# Nanobody variants against a DUF1036 domain-containing protein

Target, a DUF1036 domain-containing protein: MLKFINQYPQKLAVTIMWYTPNCVDGGNWTKKGWWNLTPGQSAIVHGGDLSDVNRYWCYFAHAEDGAFWAGDVARQAPPRAFDWCEWTGSTDSTQIGYRIQDVGDHDDLNITLTS

Starting nanobody, numbered sequentially along the chain: EVQLVESGGGLVQPGGSLTLSCAASGFTFSKYLMAWYRQAPGKKRELVAGIAHNGFTMYADSVKGRFTISRDNAKNSVYLQMNSLRAEDTAVYYCAAVEYTDGGYSGIPAYWGQGTLVTVSS

This is the structural model for those sequences.
Amino acid sequence: MLKFINQYPQKLAVTIMWYTPNCVDGGNWTKKGWWNLTPGQSAIVHGGDLSDVNRYWCYFAHAEDGAFWAGDVARQAPPRAFDWCEWTGSTDSTQIGYRIQDVGDHDDLNITLTS
Amino acid sequence: EVQLVESGGGLVQPGGSLTLSCAASGFTFSKYLMAWYRQAPGKKRELVAGIAHNGFTMYADSVKGRFTISRDNAKNSVYLQMNSLRAEDTAVYYCAAVEYTDGGYSGIPAYWGQGTLVTVSS
């Protein structure tokens, strides 16, 4: 399972992207959001064994004060809840940078978001 | 010593344009995500725009289509072109730098400029 833990002193929102081959937009990844976490809150964002899906998982998070946890993989995300193929966007979506997380052979991973 | 020095703020009418500049020194500029933040009185600081070391850009919903971030790695500078300015864009604008570590960018920017005031008023 993939779990996020908010150790940042602001509310934050998390999106993940994971391997799902042959997505309907011609891509091979699904992106889903948003998990909203108050300070100290945690959430399980994916319940299955992680390495059975793929070695690499992606995430992006941002907080109300403009802090962000990001990487180099640019994708579109809307300001509301979504469950999209990796290349899907909308008129109100914006570009964000997904961070690549190597989970190795682990079935479970906790990601702590802190300053 | 790291320094970020903003310039280009001022008074402008609604619908007008400004270009903000930020000159950076004391770190390897090309390896950082550069960002503009703003803070209006009584409000939380918010991300306006960011430009990563590989060139991809991020924008707040409220400025998308009106503002453009760019960088010039040869001049260690980042710019914010602000068009179609509105009264709600009135704020102190801060240049900021986020280090690339552990495969990404994390948390609050490590380095901040002094800020430059933008006032949009008729």
């Amino acid at each position: 399972m993939l779990k996020f833990i908010n150790q940042y002193p602001q509310k934050l929102a998390v999106t993940i992207m994971w391997y799902t081959p042959n997505c309907v937009d011609g891509g091979n990844w699904t992106k889903k959001g948003w998990w909203n976490l108050t300070p100290g809150q945690s959430a399980i964002v994916h319940g299955g064994d992680l390495s059975d899906v793929n070695r690499y998982w992606c995430y992006f998070a941002h907080a109300e004060d403009g802090a962000f946890w990001a990487g180099d993989v640019a994708r579109q995300a809307p300001p509301r809840a979504f469950d999209w193929c990796e290349w899907t966007g909308s008129t109100d979506s914006t570009q964000i940078g997904y961070r690549i997380q190597d989970v190795g052979d682990h079935d479970d991973l906790n990601i702590t978001l802190t300053s | 010593e790291v320094q970020l020095v903003e310039s280009g703020g001022g008074l402008v009418q609604p619908g007008g344009s400004l270009t903000l500049s930020c000159a950076a020194s004391g770190f390897t500029f090309s390896k950082y995500l550069m960002a503009w933040y703003r803070q209006a009185p009584g409000k939380k600081r918010e991300l306006v725009a960011g430009i990563a070391h590989n060139g991809f850009t991020m924008y707040a919903d409220s400025v998308k289509g009106r503002f453009t971030i760019s960088r010039d790695n040869a001049k260690n500078s980042v710019y914010l072109q602000m068009n179609s300015l509105r009264a709600e864009d009135t704020a102190v604008y801060y240049c900021a730098a986020v280090e690339y570590t552990d495969g990404g960018y994390s948390g609050i920017p490590a380095y901040w400029g002094q800020g430059t005031l933008v006032t949009v008023s008729s």

All structures and effects on binding here are computed predictions, not measurements.

## CDR2 and CDR3 along the target's strands

The starting nanobody is the first template, the design each variant is built on and compared with. Y105H replaces a CDR3 tyrosine that lies against target F68, A70 and G71 and pairs its backbone with that of A70. Computed binding goes down sharply. No reliable pose emerges, which suggests that this template depends on the tyrosine.

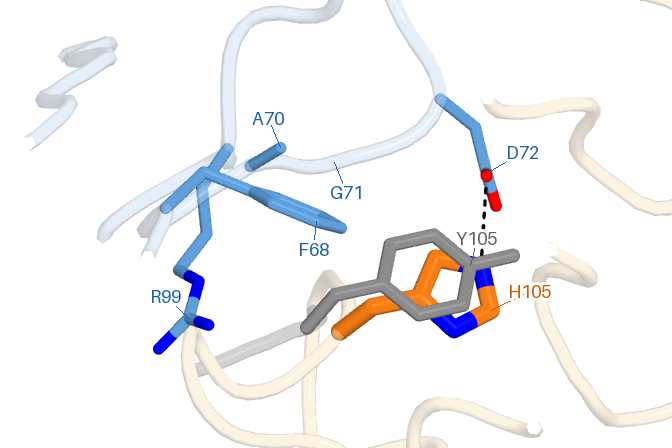
Y105H beside target F68, A70 and G71, with the old side chain gray, the new one orange and target residues blue. Dashes in these pictures mark polar contacts in a single prediction; a bond that most other predictions lack is treated as absent in the text.

M58Q changes a CDR2 methionine that rests on target F68 and I96. The modelled interface deteriorates badly, and the nanobody's placement becomes uncertain. Glutamine has a similar length, but its polar amide probably suits these hydrophobic neighbours poorly.

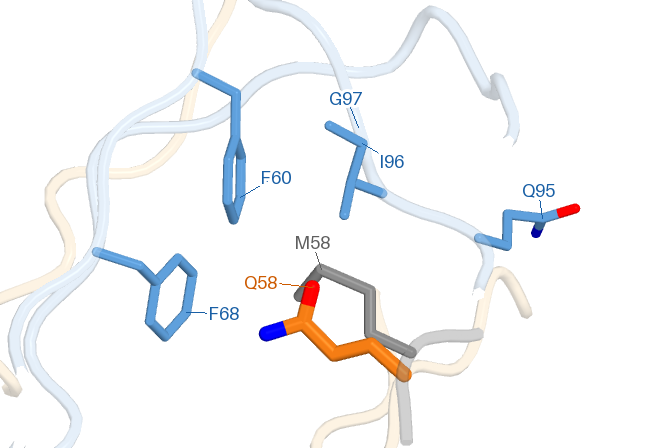
M58Q near target F68 and I96.

Binder F56, also in CDR2, covers target D72, A74, Q95 and G97. With F56K, predicted affinity is far lower and no dependable pose remains. Lysine could in principle pair with the aspartate, but it likely cannot replace the ring's broad, flat surface.

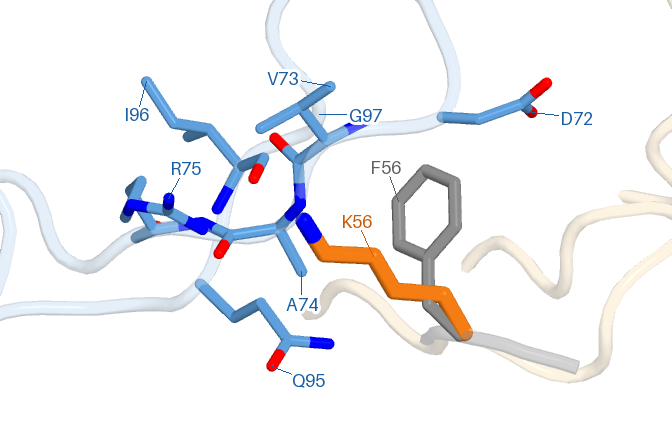
F56K laid onto the template's pose, with target D72, A74, Q95 and G97.

T57S removes a methyl group from a CDR2 residue whose backbone hydrogen-bonds to target Q95. Computed binding stays about level, and the template keeps threonine. Serine makes the same bond, so the methyl appears to matter little.

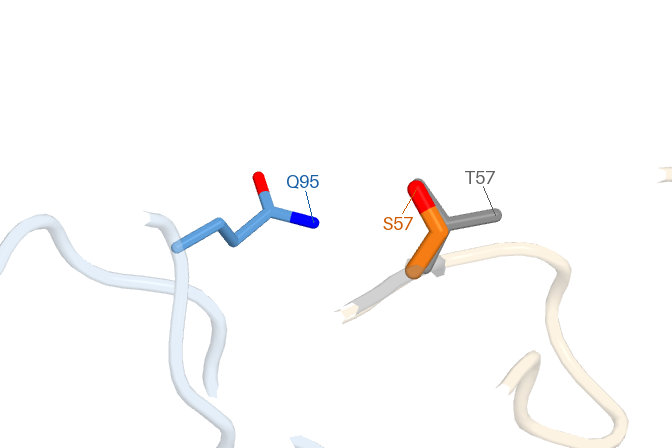
T57S next to target Q95.

In CDR3, G107R adds a long, charged side chain where the binder's backbone hydrogen-bonds to the backbone of target F68. Predicted affinity is much lower. The complex has no clear arrangement, plausibly because such close backbone pairing leaves little room for arginine.

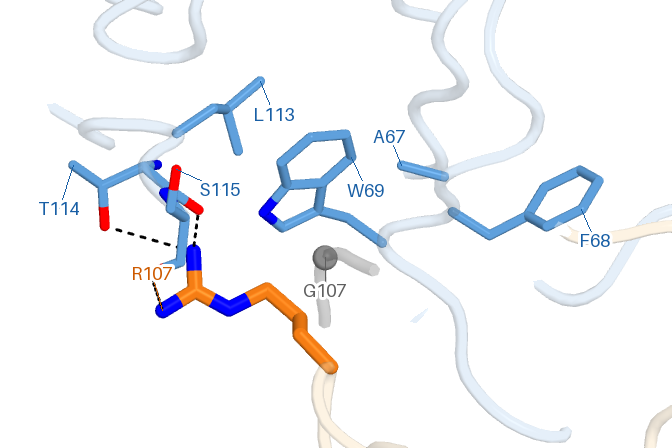
G107R with target A67, F68 and W69.

M58I puts a branched hydrophobic residue in place of the methionine touching target F68 and I96. The modelled interface deteriorates. Isoleucine loses both contacts and only grazes target Q95. Hydrophobicity alone seems insufficient here, and methionine's reach and flexibility probably count too.

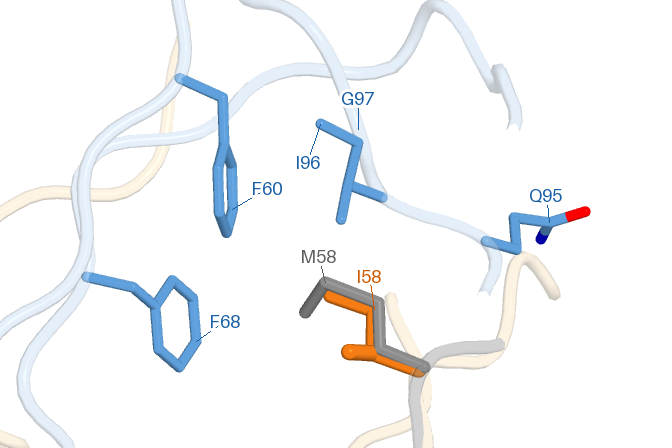
M58I among target F68, Q95 and I96.

## The CDR3 loop beside target R99

Binder G103 only brushes target G71 and R99, and G103Y gives it an aromatic ring. Computed binding goes down steeply, leaving no trustworthy pose. Such light contacts do not explain the loss, but the loop may need glycine's flexibility to turn.

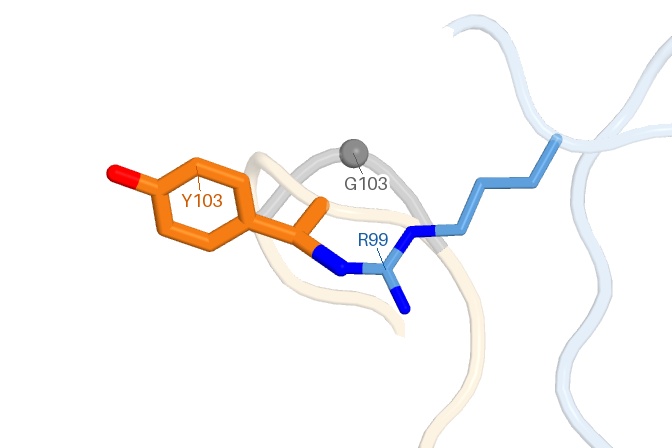
G103Y near target R99.

S106M replaces the binder serine that hydrogen-bonds to target R99. The modelled interface deteriorates severely. The new contacts cannot be assigned with confidence, but methionine lacks a hydroxyl and may also be too bulky for this spot.

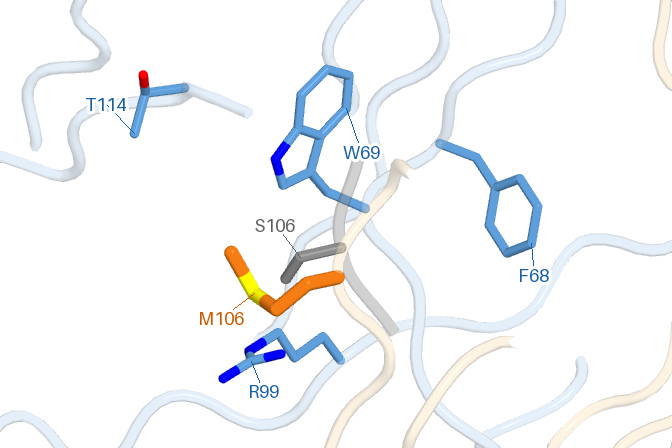
S106M beside target W69 and R99.

G104P constrains the binder's backbone at a glycine in faint contact with target A70, G71 and R99. Predicted affinity is far lower, and the docking is uncertain. Proline's ring likely forbids a loop shape that glycine allows.

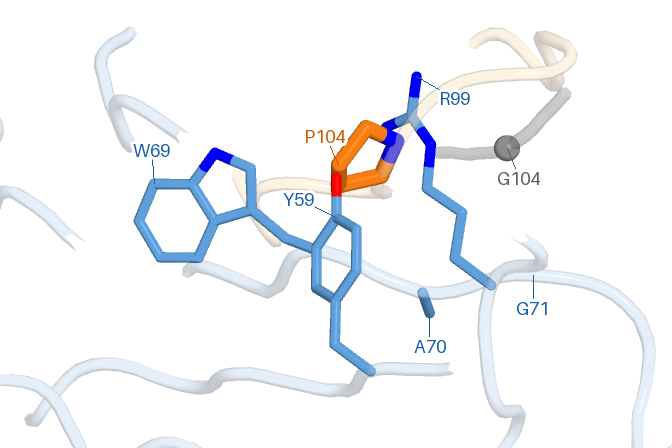
G104P laid onto the template's pose, near target A70, G71 and R99.

## Around target F68 and D72

In CDR1, binder L33 leans on target F68. With L33P, computed binding goes down a long way and no convincing pose is found. Proline has less reach than leucine and no backbone amide hydrogen, so it may disturb both the contact and the local fold.

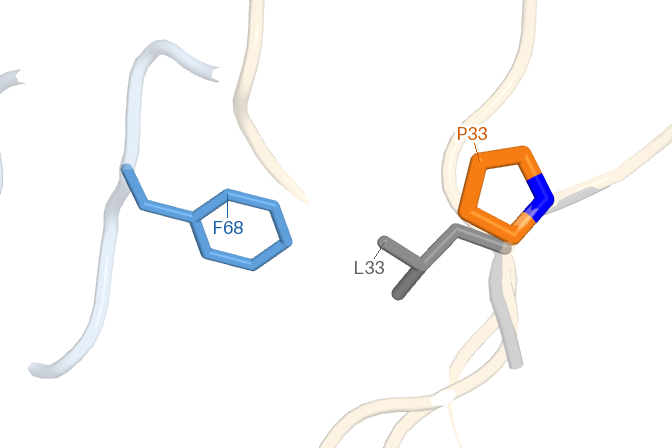
L33P laid onto the template's pose, beside target F68.

L33G removes the same leucine's side chain from beside target F68. Predicted affinity is lower. Glycine makes no consistent contact with the target, so lost packing is a likely cause. The milder loss fits the idea that proline adds backbone strain.

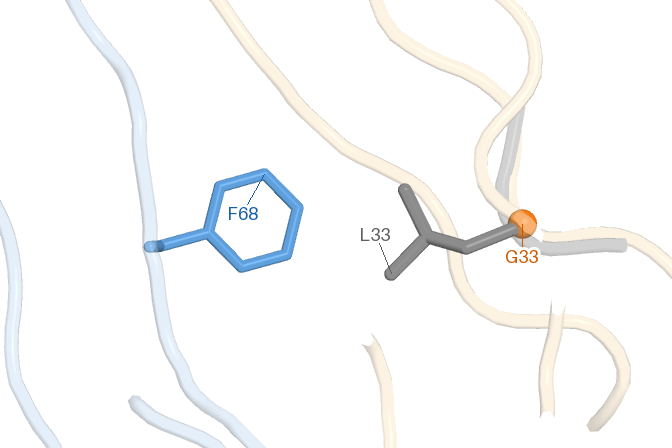
L33G facing target F68.

Y105T trades the CDR3 ring lying on target F68, A70 and G71 for a small, branched side chain. The modelled interface deteriorates greatly, with no settled pose. Threonine is probably too short to cover this surface.

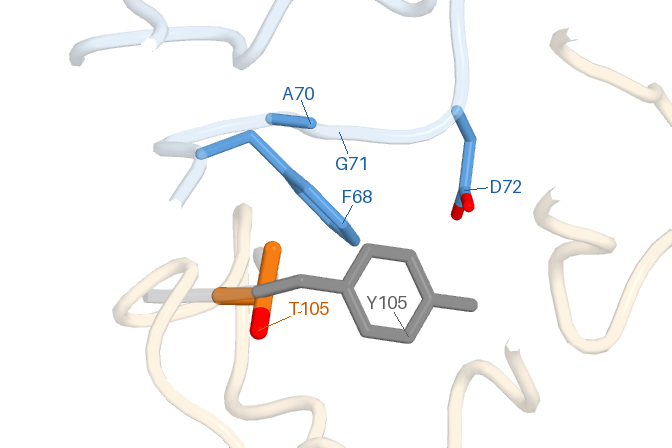
Y105T with target F68, A70 and G71.

N54F enlarges a CDR2 asparagine that just reaches target D72. Computed binding goes down. The variant cannot be placed reliably, perhaps because a bulky nonpolar ring is a poor neighbour for a carboxylate.

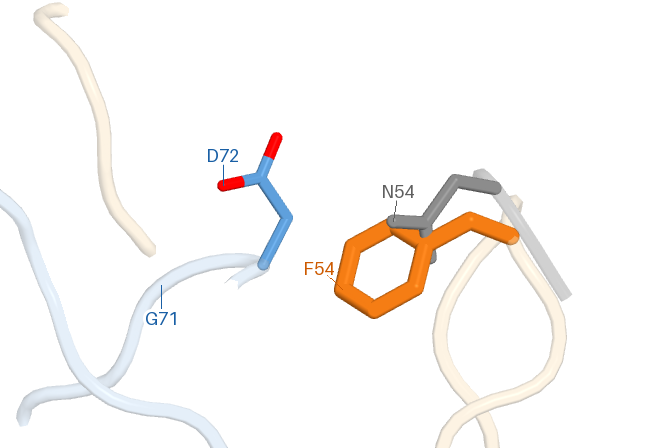
N54F near target G71 and D72.

Y105F takes only the hydroxyl from the tyrosine on target F68, A70 and G71. Predicted affinity is much lower, and the pose is no longer well defined. The contacts do not explain this, since the tyrosine's hydrogen bond to the target comes from its backbone.

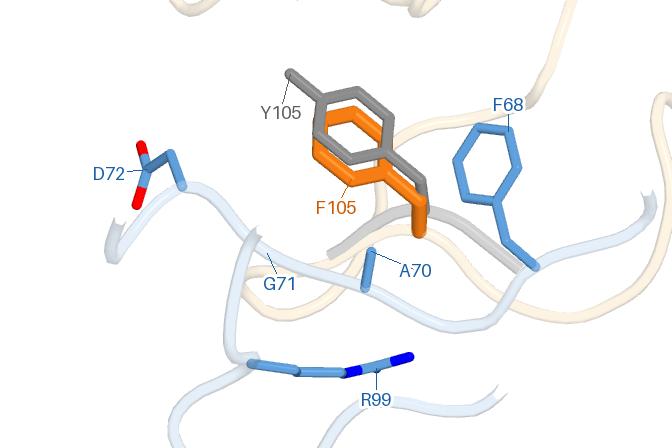
Y105F against target F68, A70 and G71.

## Contacts at target Q95, R99 and D72

T57R introduces a positive charge at the CDR2 residue whose backbone bonds to target Q95. The modelled interface is essentially unchanged, and threonine stays in the template. The bond persists, as it does with serine, suggesting that this position works mainly through its backbone.

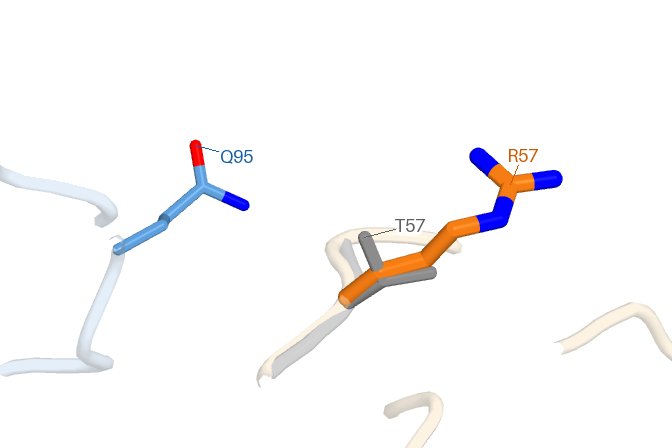
T57R beside target Q95.

G104R places arginine at the CDR3 glycine that skims target A70, G71 and R99. Computed binding goes down heavily, without a credible pose. Repulsion from target R99 may contribute, although a need for glycine's small size and flexibility would also account for the proline result.

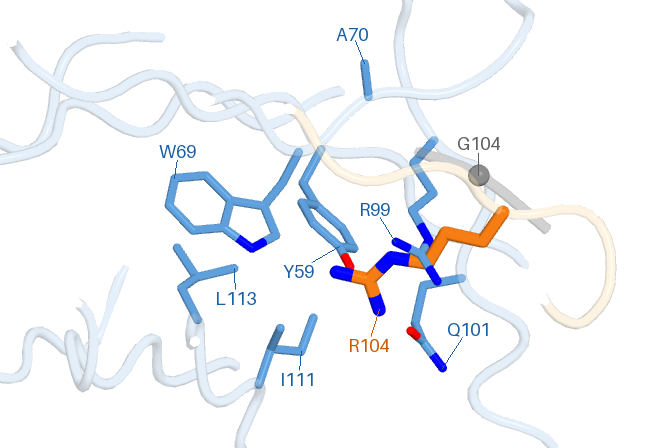
G104R laid onto the template's pose, with target W69, A70 and R99.

N54T puts a short, hydroxyl-bearing side chain where the binder's asparagine lightly touches target D72. Predicted affinity is higher, and this variant becomes the template. Threonine sits against D72 and hydrogen-bonds to it, while binder Y100 loses its own bond and packing there. A compact hydrogen-bond donor probably fits this aspartate better than asparagine or phenylalanine does.

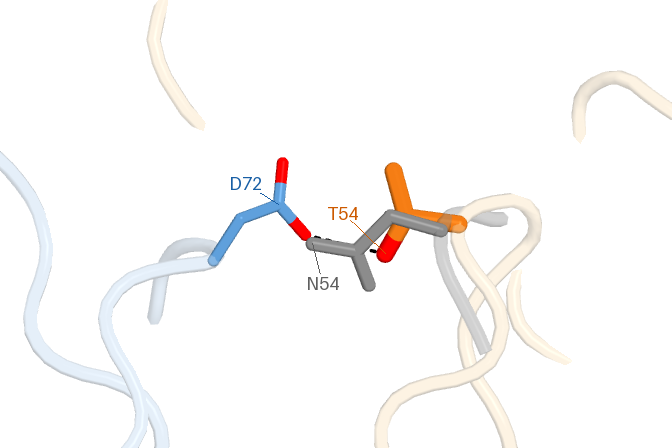
N54T next to target D72.

## CDR3 along target D65 to G71

I108L moves the branch point of a CDR3 side chain that touches target Y8 in the N54T template. The modelled interface improves greatly, and the substitution is carried forward. Leucine lies against target D65 and A67 instead. Binder K44 also gains packing with target E64, and the backbone of binder Y105 gains a hydrogen bond to target R99. Leucine's shape may let the loop and nearby framework seat more closely.

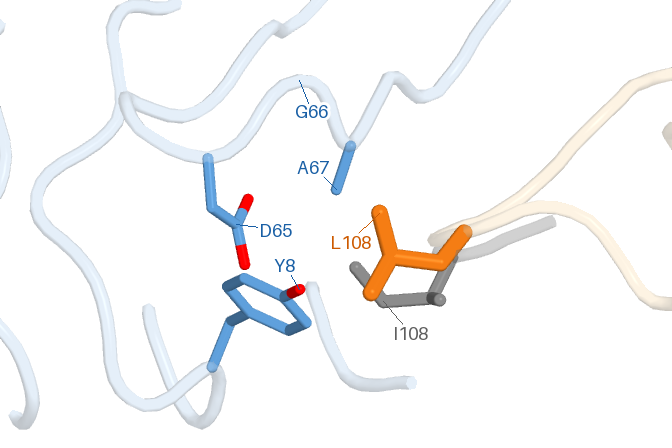
I108L among target Y8, D65, G66 and A67.

In the N54T/I108L template, binder Y105 rests on target F68 and A70, with backbone hydrogen bonds to target A70 and R99. With Y105H, computed binding goes up, and histidine is kept. It retains the F68 contact and the A70 backbone pairing but loses the other two interactions.

Elsewhere, binder Y100 now meets target A70 and G71, and the backbone of binder Y59 bonds to target T94. Binder L33, L47 and M58 lose their packing with target F68. The smaller ring may make room for binder Y100. The same substitution is very costly in the starting nanobody, so its benefit seems to depend on N54T, I108L or both.

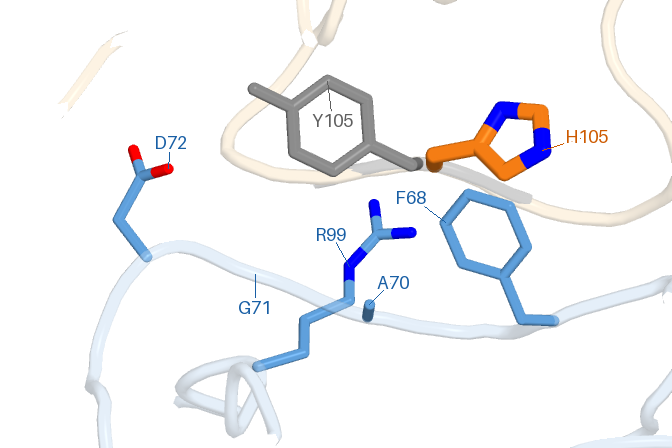
Y105H with target F68, A70, G71 and R99.

## The whole interface

The best design overall is N54T/Y105H/I108L, whose predicted affinity is far higher than the starting nanobody's and whose interface is modelled with confidence.

Its sequence: EVQLVESGGGLVQPGGSLTLSCAASGFTFSKYLMAWYRQAPGKKRELVAGIAHTGFTMYADSVKGRFTISRDNAKNSVYLQMNSLRAEDTAVYYCAAVEYTDGGHSGLPAYWGQGTLVTVSS

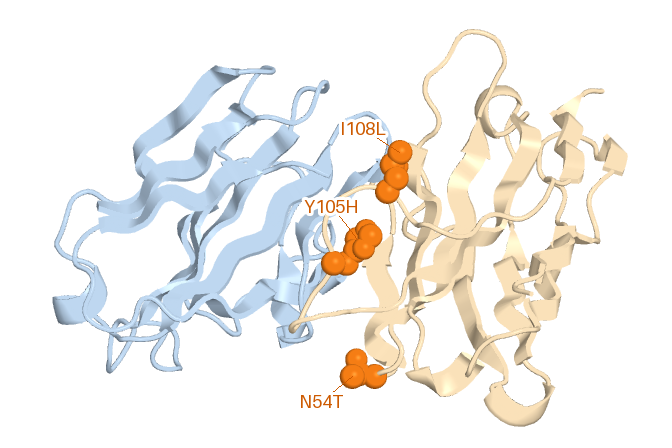
The final complex, with the target pale blue, the binder pale orange and the side chains of N54T/Y105H/I108L as orange spheres.

## What the target wants from a binder

The predictions favor a CDR3 that pairs with the target's strand backbone, joining binder 105 to target A70 and binder G107 to target F68. They favor glycine at binder 103, 104 and 107, a small hydrogen-bonding serine at 106 facing target R99, and leucine over isoleucine at 108. Binder 105 does best with a polar ring over target F68: tyrosine in the starting context, histidine once T54 and L108 are present. Binder V98 also covers target F68, and binder Y100 spans target A70 to D72.

In CDR2, the predictions favor aromatic F56 against target A74 and Q95 to G97, and a small polar threonine at 54, although in the final complex it is binder H53 that hydrogen-bonds to target D72. Binder 57 accepts threonine, serine or arginine. Hydrophobic L33 and M58 are preferred in the starting nanobody, though their packing with target F68 does not persist.

The binder's framework adds contacts that no variant tests. Y37 hydrogen-bonds to the backbone of target G66, K44 forms a salt bridge with target E64, and K64 bonds to the backbone of target T91 and S93.

On the starting nanobody, the predictions disfavor bulk in the glycine-rich CDR3 stretch, proline at 33 or 104, lysine at 56, a large nonpolar ring at 54, and polar or branched replacements for M58. As position 105 shows, such preferences can shift when other parts of the interface change.